# Variants of a minibinder against XerD

The target was the site-specific recombinase XerD from Bacillota.

Target sequence: MNTVDPIRDPEKIKQICSYLKMNNKRDFIMFYTVAYSGLRISDILKLRICDVKNKDVIGIREKKTKKEKKFEINPELKKELKKYCEGKNPNEYLIPSRQGKNTPLSRVRAYQIMKEVGNLFDIPDLGTHTLRKTFGYQHYKQFKDAALLMTIFNHSSQNITLRYIGIEQEDINKSMKKFRLF

Starting binder: MTPLEQMQAILAQAQNGELPDLEEIIKLVRDALGDEDDEYEDALLLMEEFYSLRGKPPNDTPEPGSDELILQIVRDNMKEAIQFYKIIQEDKQ

Modelled complex:
């Protein structure tokens, strides 16, 4: 039975981003924002230009608590958002549908776009949460901060988060074997 | 039946080309995932949107949503739910 895994190879992520940037700037921004933030696609589809243009943080209102969470915008993401938002009205959706006046891309279409990208790059198991898992996996490989990721994902334990993002016990065992005080 | 067996039965139903009952999926998955159900909320909303398009053209297009598109998202999302449920169960041990 196939599992839904993160995109583990940074070069594959780079290839996808280069392809999207050359072929569809809207879809690139959707992909890049999820991959750099770990936010849910449904939250990103609600964003307007004014929510991200010249901002250091993105505010997301949690459904269960009704409280706003703030997510810092990575400098690389901010650079691309600046280019993309140039010349656009503040009230436009960040990820607009090509149909209608100022309507957001639908969750159905966003899903279809992600499946199309997955097929093009030989990731047929790309699922609803692949990019969120990808953010978590890549962040963990760089910073080893399961507690932060647990908080970002709102999971109840660090072990659930590690398994969710695709970190196996074998990965943990390798680090212990290689650890040197000197 | 355990929650895992129930989710596997729904996946098998979708693999056999039979649309499962959406309300049954939602109740089962939320109950099974418990404290972690928020992680899966986007997948549930996506399935609701696909089911709502059954036999209707999206945004006034002449082409109605197909049952095969709905079956595909059900299969994808049930695989993800089963995977996540197993992770949650292993964490309890």
């Amino acid at each position: 039975m196939n599992t839904v895994d993160p995109i583990r190879d940074p070069e594959k992520i780079k290839q996808i981003c280069s392809y999207l940037k050359m072929n569809n700037k809207r879809d690139f921004i959707m992909f890049y924002t999820v991959a750099y933030s770990g936010l849910r696609i449904s939250d990103i589809l609600k964003l307007r230009i004014c929510d991200v243009k010249n901002k250091d943080v993105i505010g997301i209102r949690e459904k269960k608590t009704k409280k706003e969470k703030k997510f810092e915008i990575n400098p690389e993401l901010k650079k691309e958002l600046k280019k993309y938002c140039e010349g656009k009205n503040p009230n436009e959706y960040l990820i607009p549908s090509r149909q209608g006046k100022n309507t957001p891309l639908s969750r159905v279409r966003a899903y279809q776009i992600m499946k199309e990208v997955g097929n093009l790059f030989d990731i047929p198991d790309l699922g609803t949460h692949t990019l969120r898992k990808t953010f978590g996996y890549q962040h963990y490989k760089q910073f080893k901060d399961a507690a932060l990721l647990m908080t970002i994902f709102n999971h109840s334990s660090q072990n659930i988060t590690l398994r969710y993002i695709g970190i196996e016990q074998e990965d943990i065992n390798k680090s212990m074997k290689k650890f040197r005080l000197f | 039946m355990t929650p895992l067996e129930q989710m596997q039965a729904i996946l098998a139903q979708a693999q056999n080309g039979e649309l499962p009952d959406l309300e049954e999926i939602i109740k089962l998955v939320r109950d099974a995932l418990g404290d972690e159900d928020d992680e899966y909320e986007d997948a549930l909303l996506l399935m609701e949107e696909f089911y709502s398009l059954r036999g209707k053209p999206p945004n006034d297009t002449p082409e109605p949503g197909s049952d095969e598109l709905i079956l595909q998202i059900v299969r994808d999302n049930m695989k993800e739910a089963i995977q996540f449920y197993k992770i949650i169960q292993e964490d309890k041990q």

Every structure and every effect on binding described here was predicted by computer, not measured.

Step 1. Swapping Glu49Gly + Asn59Gln + Asp91Lys into the starting binder gave a predicted loss. Gly49 gave up a salt bridge to target Arg107, and Lys91 traded hydrogen bonds with target Ser157 and Asn159 for one with Ser156. Either could have been responsible, while position 59 only grazed the target before and after.

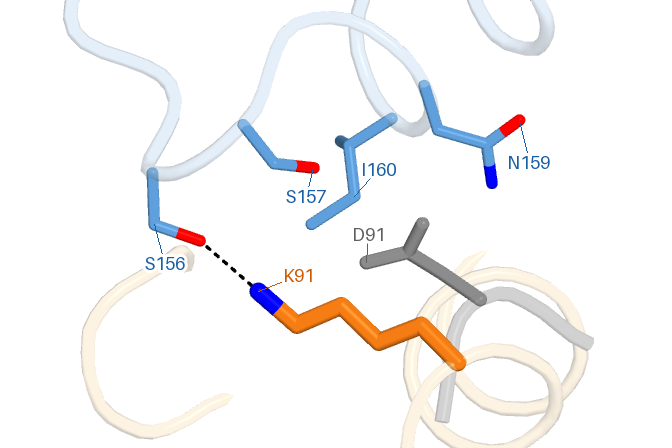
Asp91Lys near target Ser156, Ser157, Asn159 and Ile160, with the old side chain gray, the new one orange and target residues blue. Dashes in these pictures mark polar contacts in a single prediction; a bond that most other predictions lack is treated as absent in the text.

Step 2. Ile73Leu left predicted binding about the same. Both side chains rested against target Tyr111, which apparently accepted either hydrophobic shape. The starting binder remained the best design so far.

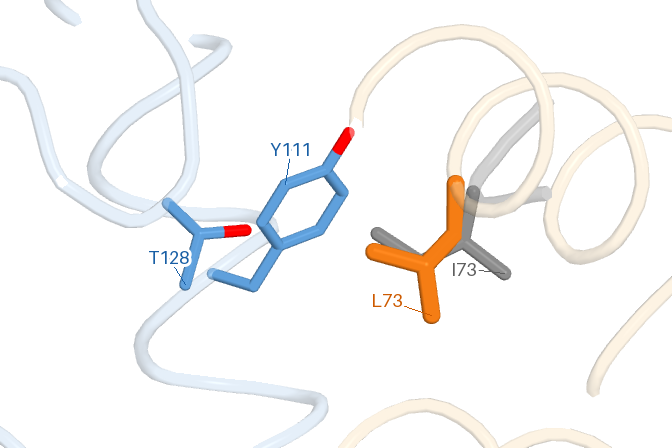
Ile73Leu beside target Tyr111 and Thr128.

Step 3. Glu49Tyr + Glu90Asn brought a predicted loss. Tyr49 still touched target Val108, but the salt bridges from position 49 to target Arg107 and from position 90 to target Arg163 disappeared. Neutral side chains probably suited these arginines less well.

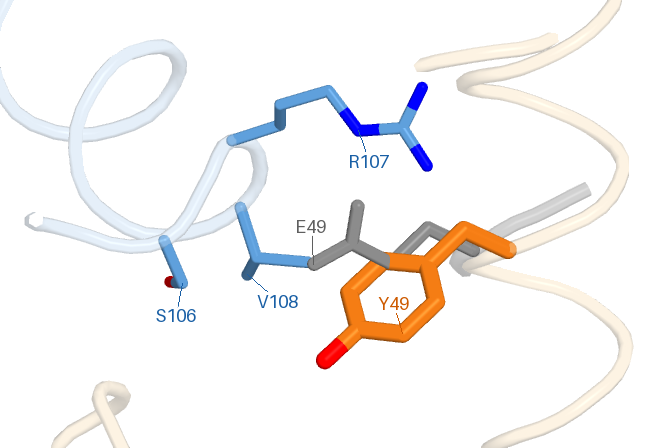
Glu49Tyr with target Ser106, Arg107 and Val108.

Step 4. Asp38Glu + Asp76Glu produced a predicted gain and became the best design so far. Glu38 lost the salt bridge to target Arg40 and approached the like-charged target Glu62, but hydrogen-bonded to target Asn154. Glu76 kept its bonds to target Tyr111 and Lys115 and now also lay against the tyrosine. Longer reach may have helped at either position.

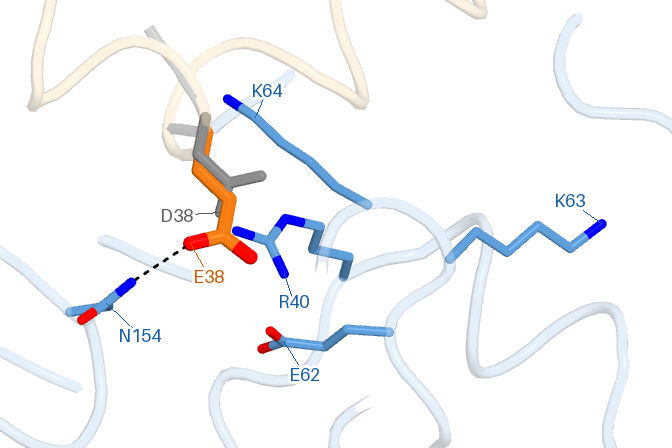
Asp38Glu among target Arg40, Glu62, Lys64 and Asn154.

Step 5. With Asp42Met + Thr61Leu + Glu80Trp came a large predicted loss. Met42 dropped hydrogen bonds to target Ile41 and Ser42, and Trp80 dropped a hydrogen bond to target His129 and a salt bridge to Lys133. Binder Glu39 lost hydrogen bonds too. New nonpolar contacts, including Leu61 against target Val108, apparently could not compensate.

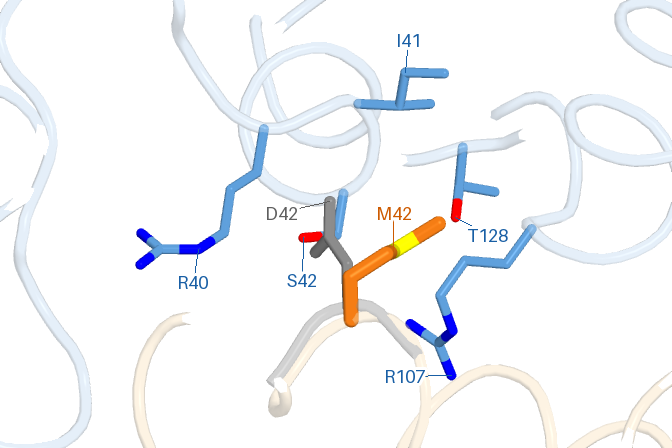
Asp42Met near target Arg40, Ile41, Ser42 and Thr128.

Step 6. Phe50Trp + Gln72Val made little predicted difference and was not kept. The larger ring at 50 stayed on target Val108 and exchanged target Tyr111 for Gln112, perhaps an even trade. Binder Gln72 had little contact to lose.

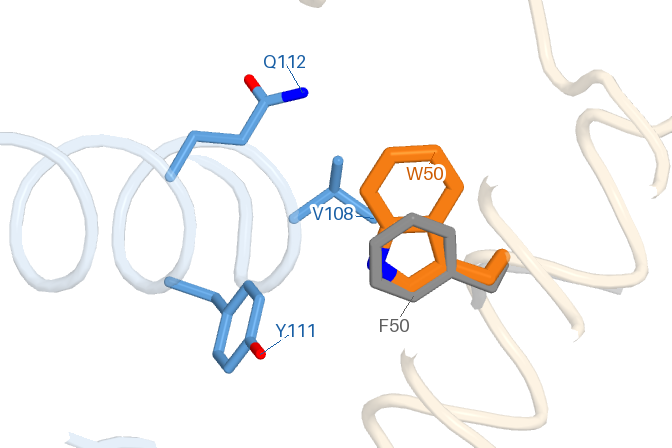
Phe50Trp with target Val108, Tyr111 and Gln112.

Step 7. Ile87Phe + Asp91Leu, both in the binder's fourth helix, led to a predicted loss. Each new side chain touched target Asn159 and Ile160, but leucine could not keep the hydrogen bonds to target Ser157 and Asn159. Binder Glu90 also lost its salt bridge to target Arg163, so lost polar contacts may explain the result.

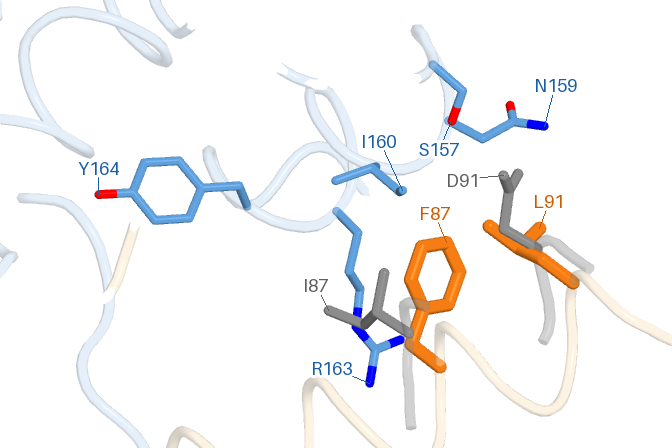
Ile87Phe + Asp91Leu facing target Ser157, Asn159, Ile160 and Arg163.

Step 8. Ile87Gln alone caused a predicted loss. Isoleucine had leaned on target Ile160 and Arg163, whereas glutamine held only the arginine, adding a backbone hydrogen bond. This suggested that hydrophobic contact with target Ile160 mattered.

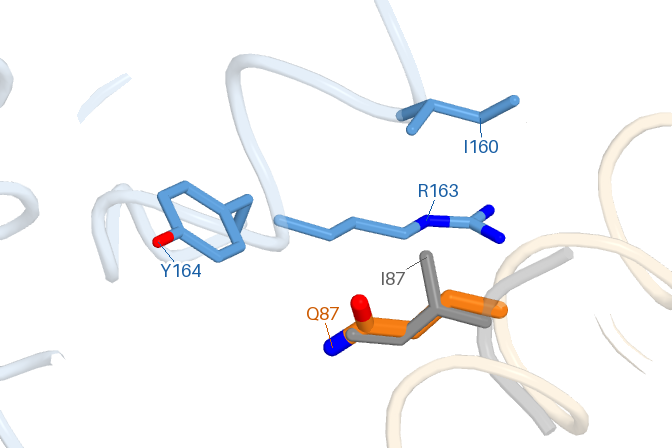
Ile87Gln beside target Ile160, Arg163 and Tyr164.

Step 9. Leu45Glu + Phe50Ala + Pro62Asp yielded a predicted gain, and all three swaps were carried forward. Position 45 left target Arg107 for a salt bridge with target Lys63, and Asp62 hydrogen-bonded to target Gln99. Ala50 surrendered most of the ring's contact, while binder Asp42 replaced Glu49 as the charge partner of target Arg107. Added acids plausibly suited this basic surface, but no swap was isolated.

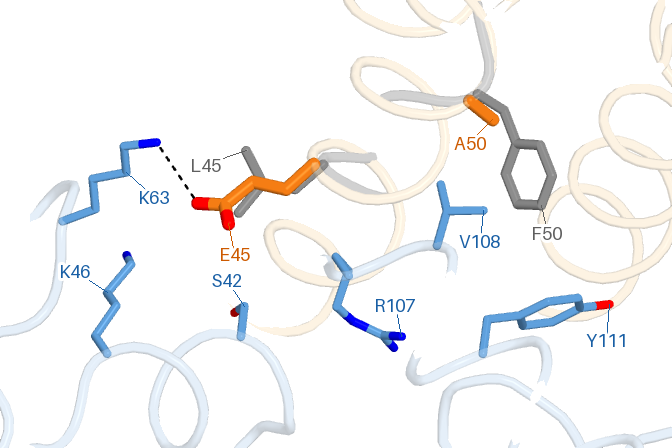
Leu45Glu + Phe50Ala with target Lys46, Lys63, Arg107, Val108 and Tyr111.

Step 10. For Glu38Asp + Leu46Phe, the result was a predicted loss. Asp38 recovered the salt bridge to target Arg40 but lost the hydrogen bond to target Asn154, and Phe46 lacked leucine's contact with target Thr128. Binder Glu36 and Asp37 also shed contacts, so the cost may have spread beyond the swapped residues.

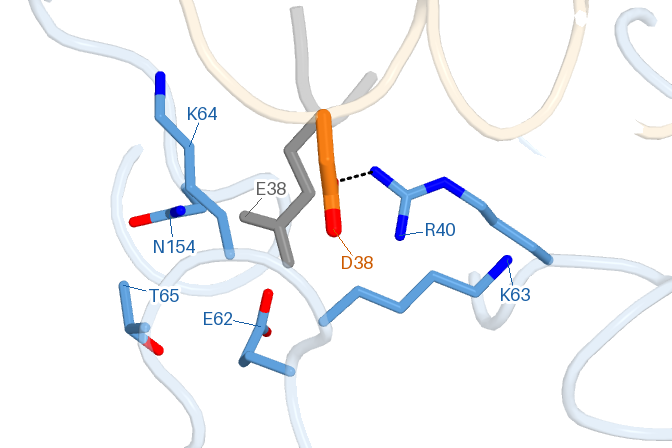
Glu38Asp among target Arg40, Glu62, Lys63, Lys64 and Asn154.

Step 11. Asp42Phe + Gln72Glu + Asp91Leu ended in a predicted loss. All three positions still touched the target but gave up polar bonds: 42 with target Ile41, Ser42 and Arg107, 72 with target Tyr111, and 91 with target Ser157 and Asn159. Simple packing seemed a poor substitute.

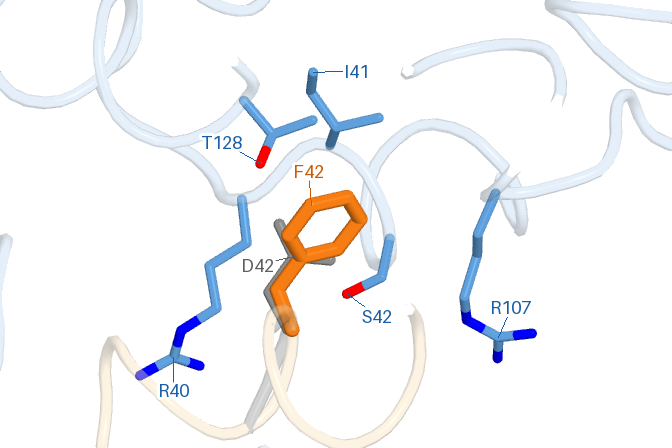
Asp42Phe near target Ile41, Ser42, Arg107 and Thr128.

Step 12. Asp60Ser + Gln72Phe + Glu80Leu gave a large predicted loss. Asp60, in a binder loop, had formed salt bridges with target Arg26, Arg98 and Arg109, plus backbone hydrogen bonds, whereas serine merely touched target Gln99. That looked costly, although Phe72 and Leu80 also lost hydrogen bonds, to target Tyr111 and His129 respectively.

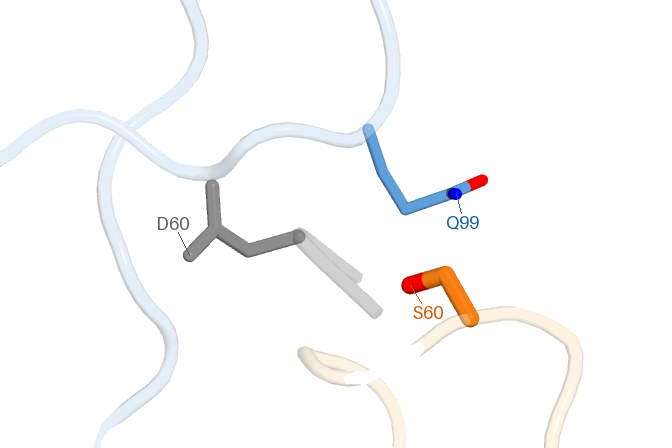
Asp60Ser near target Gln99, with the old binder laid onto the new pose.

Step 13. Gly65Val delivered a predicted gain and joined the best design so far. This loop glycine had made no lasting contact, and valine only brushed target Val108, so the contacts did not explain the gain. Valine might have restrained a flexible loop.

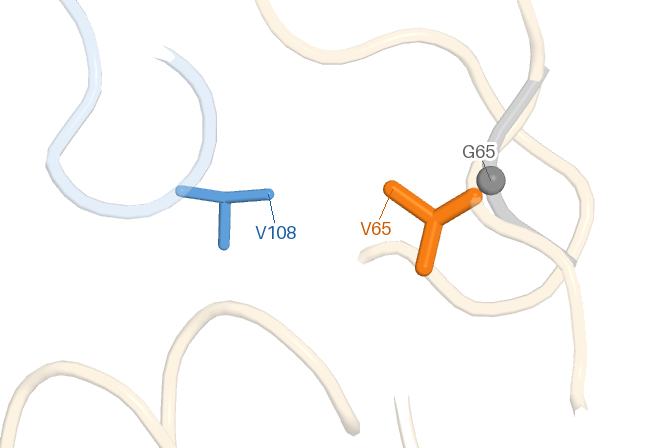
Gly65Val near target Val108.

Step 14. After Asp42Thr, predicted binding was essentially unchanged, and Asp42 stayed. Threonine touched target Thr128 and lost the aspartate's polar bonds, but binder Glu45 and Glu49 took up salt bridges with target Arg107. Neighboring acids may have covered for it, although the same shift had not rescued step 11.

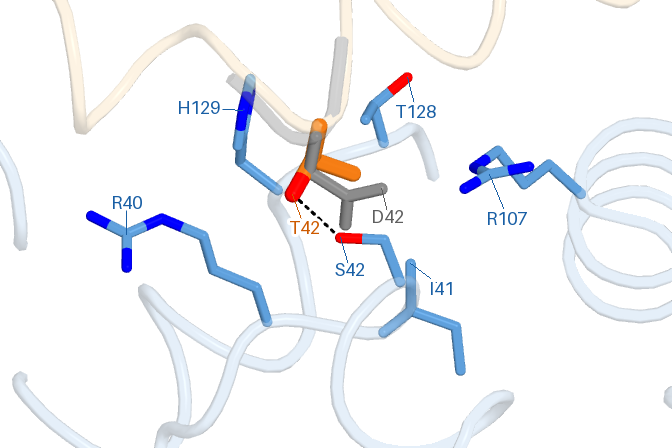
Asp42Thr with target Ile41, Ser42, Arg107 and Thr128.

Step 15. Asn59Pro showed neither a predicted gain nor a loss and was set aside. Asparagine had hydrogen-bonded to the backbone of target Pro104 and Ser106, while proline only skimmed the surface. Those bonds seemed dispensable, or perhaps proline's rigidity offset them.

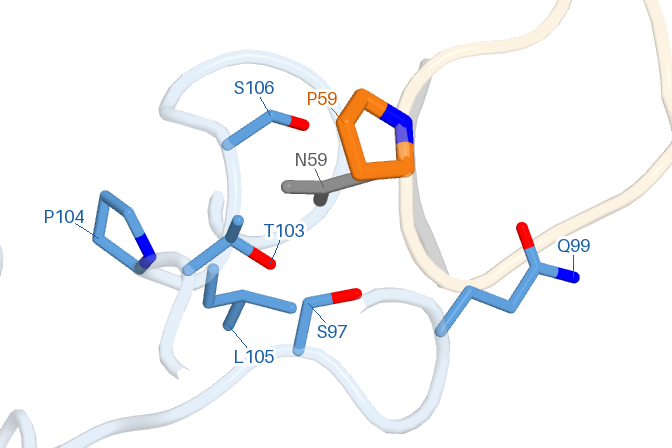
Asn59Pro beside target Ser97, Pro104, Leu105 and Ser106.

Step 16. Glu45Leu + Glu76Asp + Phe84Tyr was predicted to be about neutral and was not adopted. Leu45 exchanged salt bridges with target Lys46 and Lys63 for contact with Arg107, Asp76 kept its bonds to target Tyr111 and Lys115, and Tyr84 held target Tyr164 but not Ile160. Undoing two retained swaps at little cost cautioned against crediting either with the earlier gains.

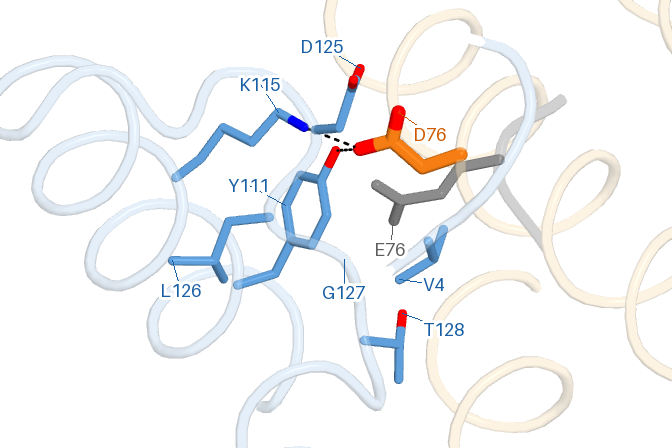
Glu76Asp with target Val4, Tyr111 and Lys115.

Step 17. Glu38Ala + Ala50Ser left the prediction level, and neither was kept. Ala38 retained the backbone hydrogen bond to target Arg40, while losing both the bond to target Asn154 and the repulsion from target Glu62, changes that may have canceled. Position 50 still only grazed target Val108.

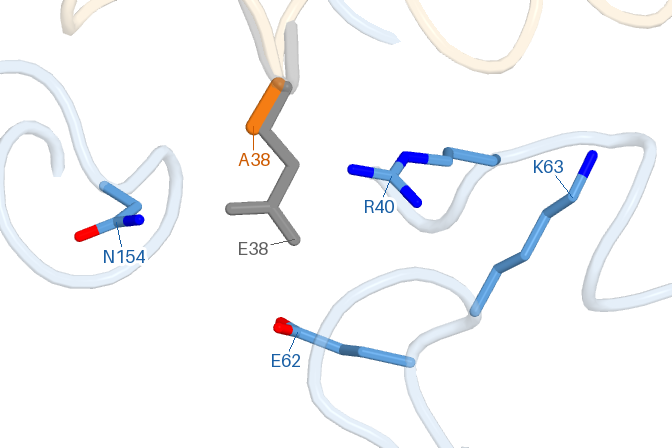
Glu38Ala among target Arg40, Glu62, Lys63 and Asn154.

The best design overall came from step 13. It carried Asp38Glu + Leu45Glu + Phe50Ala + Pro62Asp + Gly65Val + Asp76Glu and showed a large predicted gain over the start, with a confidently modeled interface.

Final binder: MTPLEQMQAILAQAQNGELPDLEEIIKLVRDALGDEDEEYEDALELMEEAYSLRGKPPNDTDEPVSDELILQIVRENMKEAIQFYKIIQEDKQ

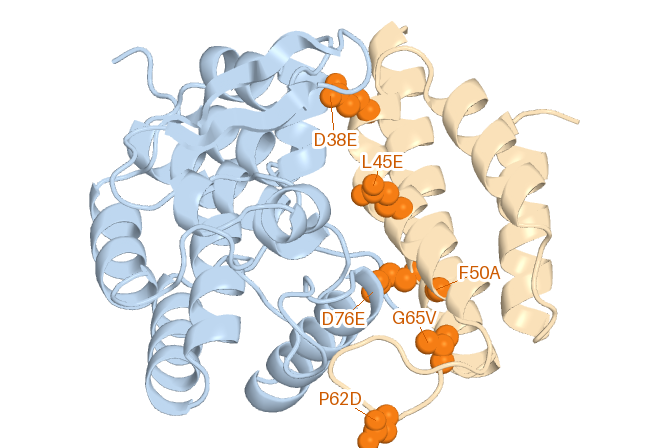
The final complex, with the target pale blue, the binder pale orange and side chains that differ from the start as orange spheres.

Against this target, the predictions favored an acidic binder face matched to its arginines and lysines. In the binder's third helix, Asp37, Glu39, Glu41, Asp42 and Glu45 supplied salt bridges, and Glu49 hydrogen-bonded around target Ser106. Loop residue Asp60 engaged a cluster of target arginines. In the fourth helix, Glu76, Glu80 and Glu90 paired with target Lys115, Lys133 and Arg163, and Asp91 bonded to target Ser157 and Asn159. Binder Leu46, Ile73 and Phe84 added nonpolar contact around target Tyr111 and Tyr164.

Single swaps gave the clearest preferences: hydrophobic isoleucine over glutamine at binder position 87, and valine over glycine at 65. Positions 50, 59 and 73 tolerated some change, and 38 accepted glutamate or alanine. The predictions argued against bulky hydrophobic residues at 42 or 80 and against removing the acids at 49, 60 or 91, though each of these warnings rested on combined swaps.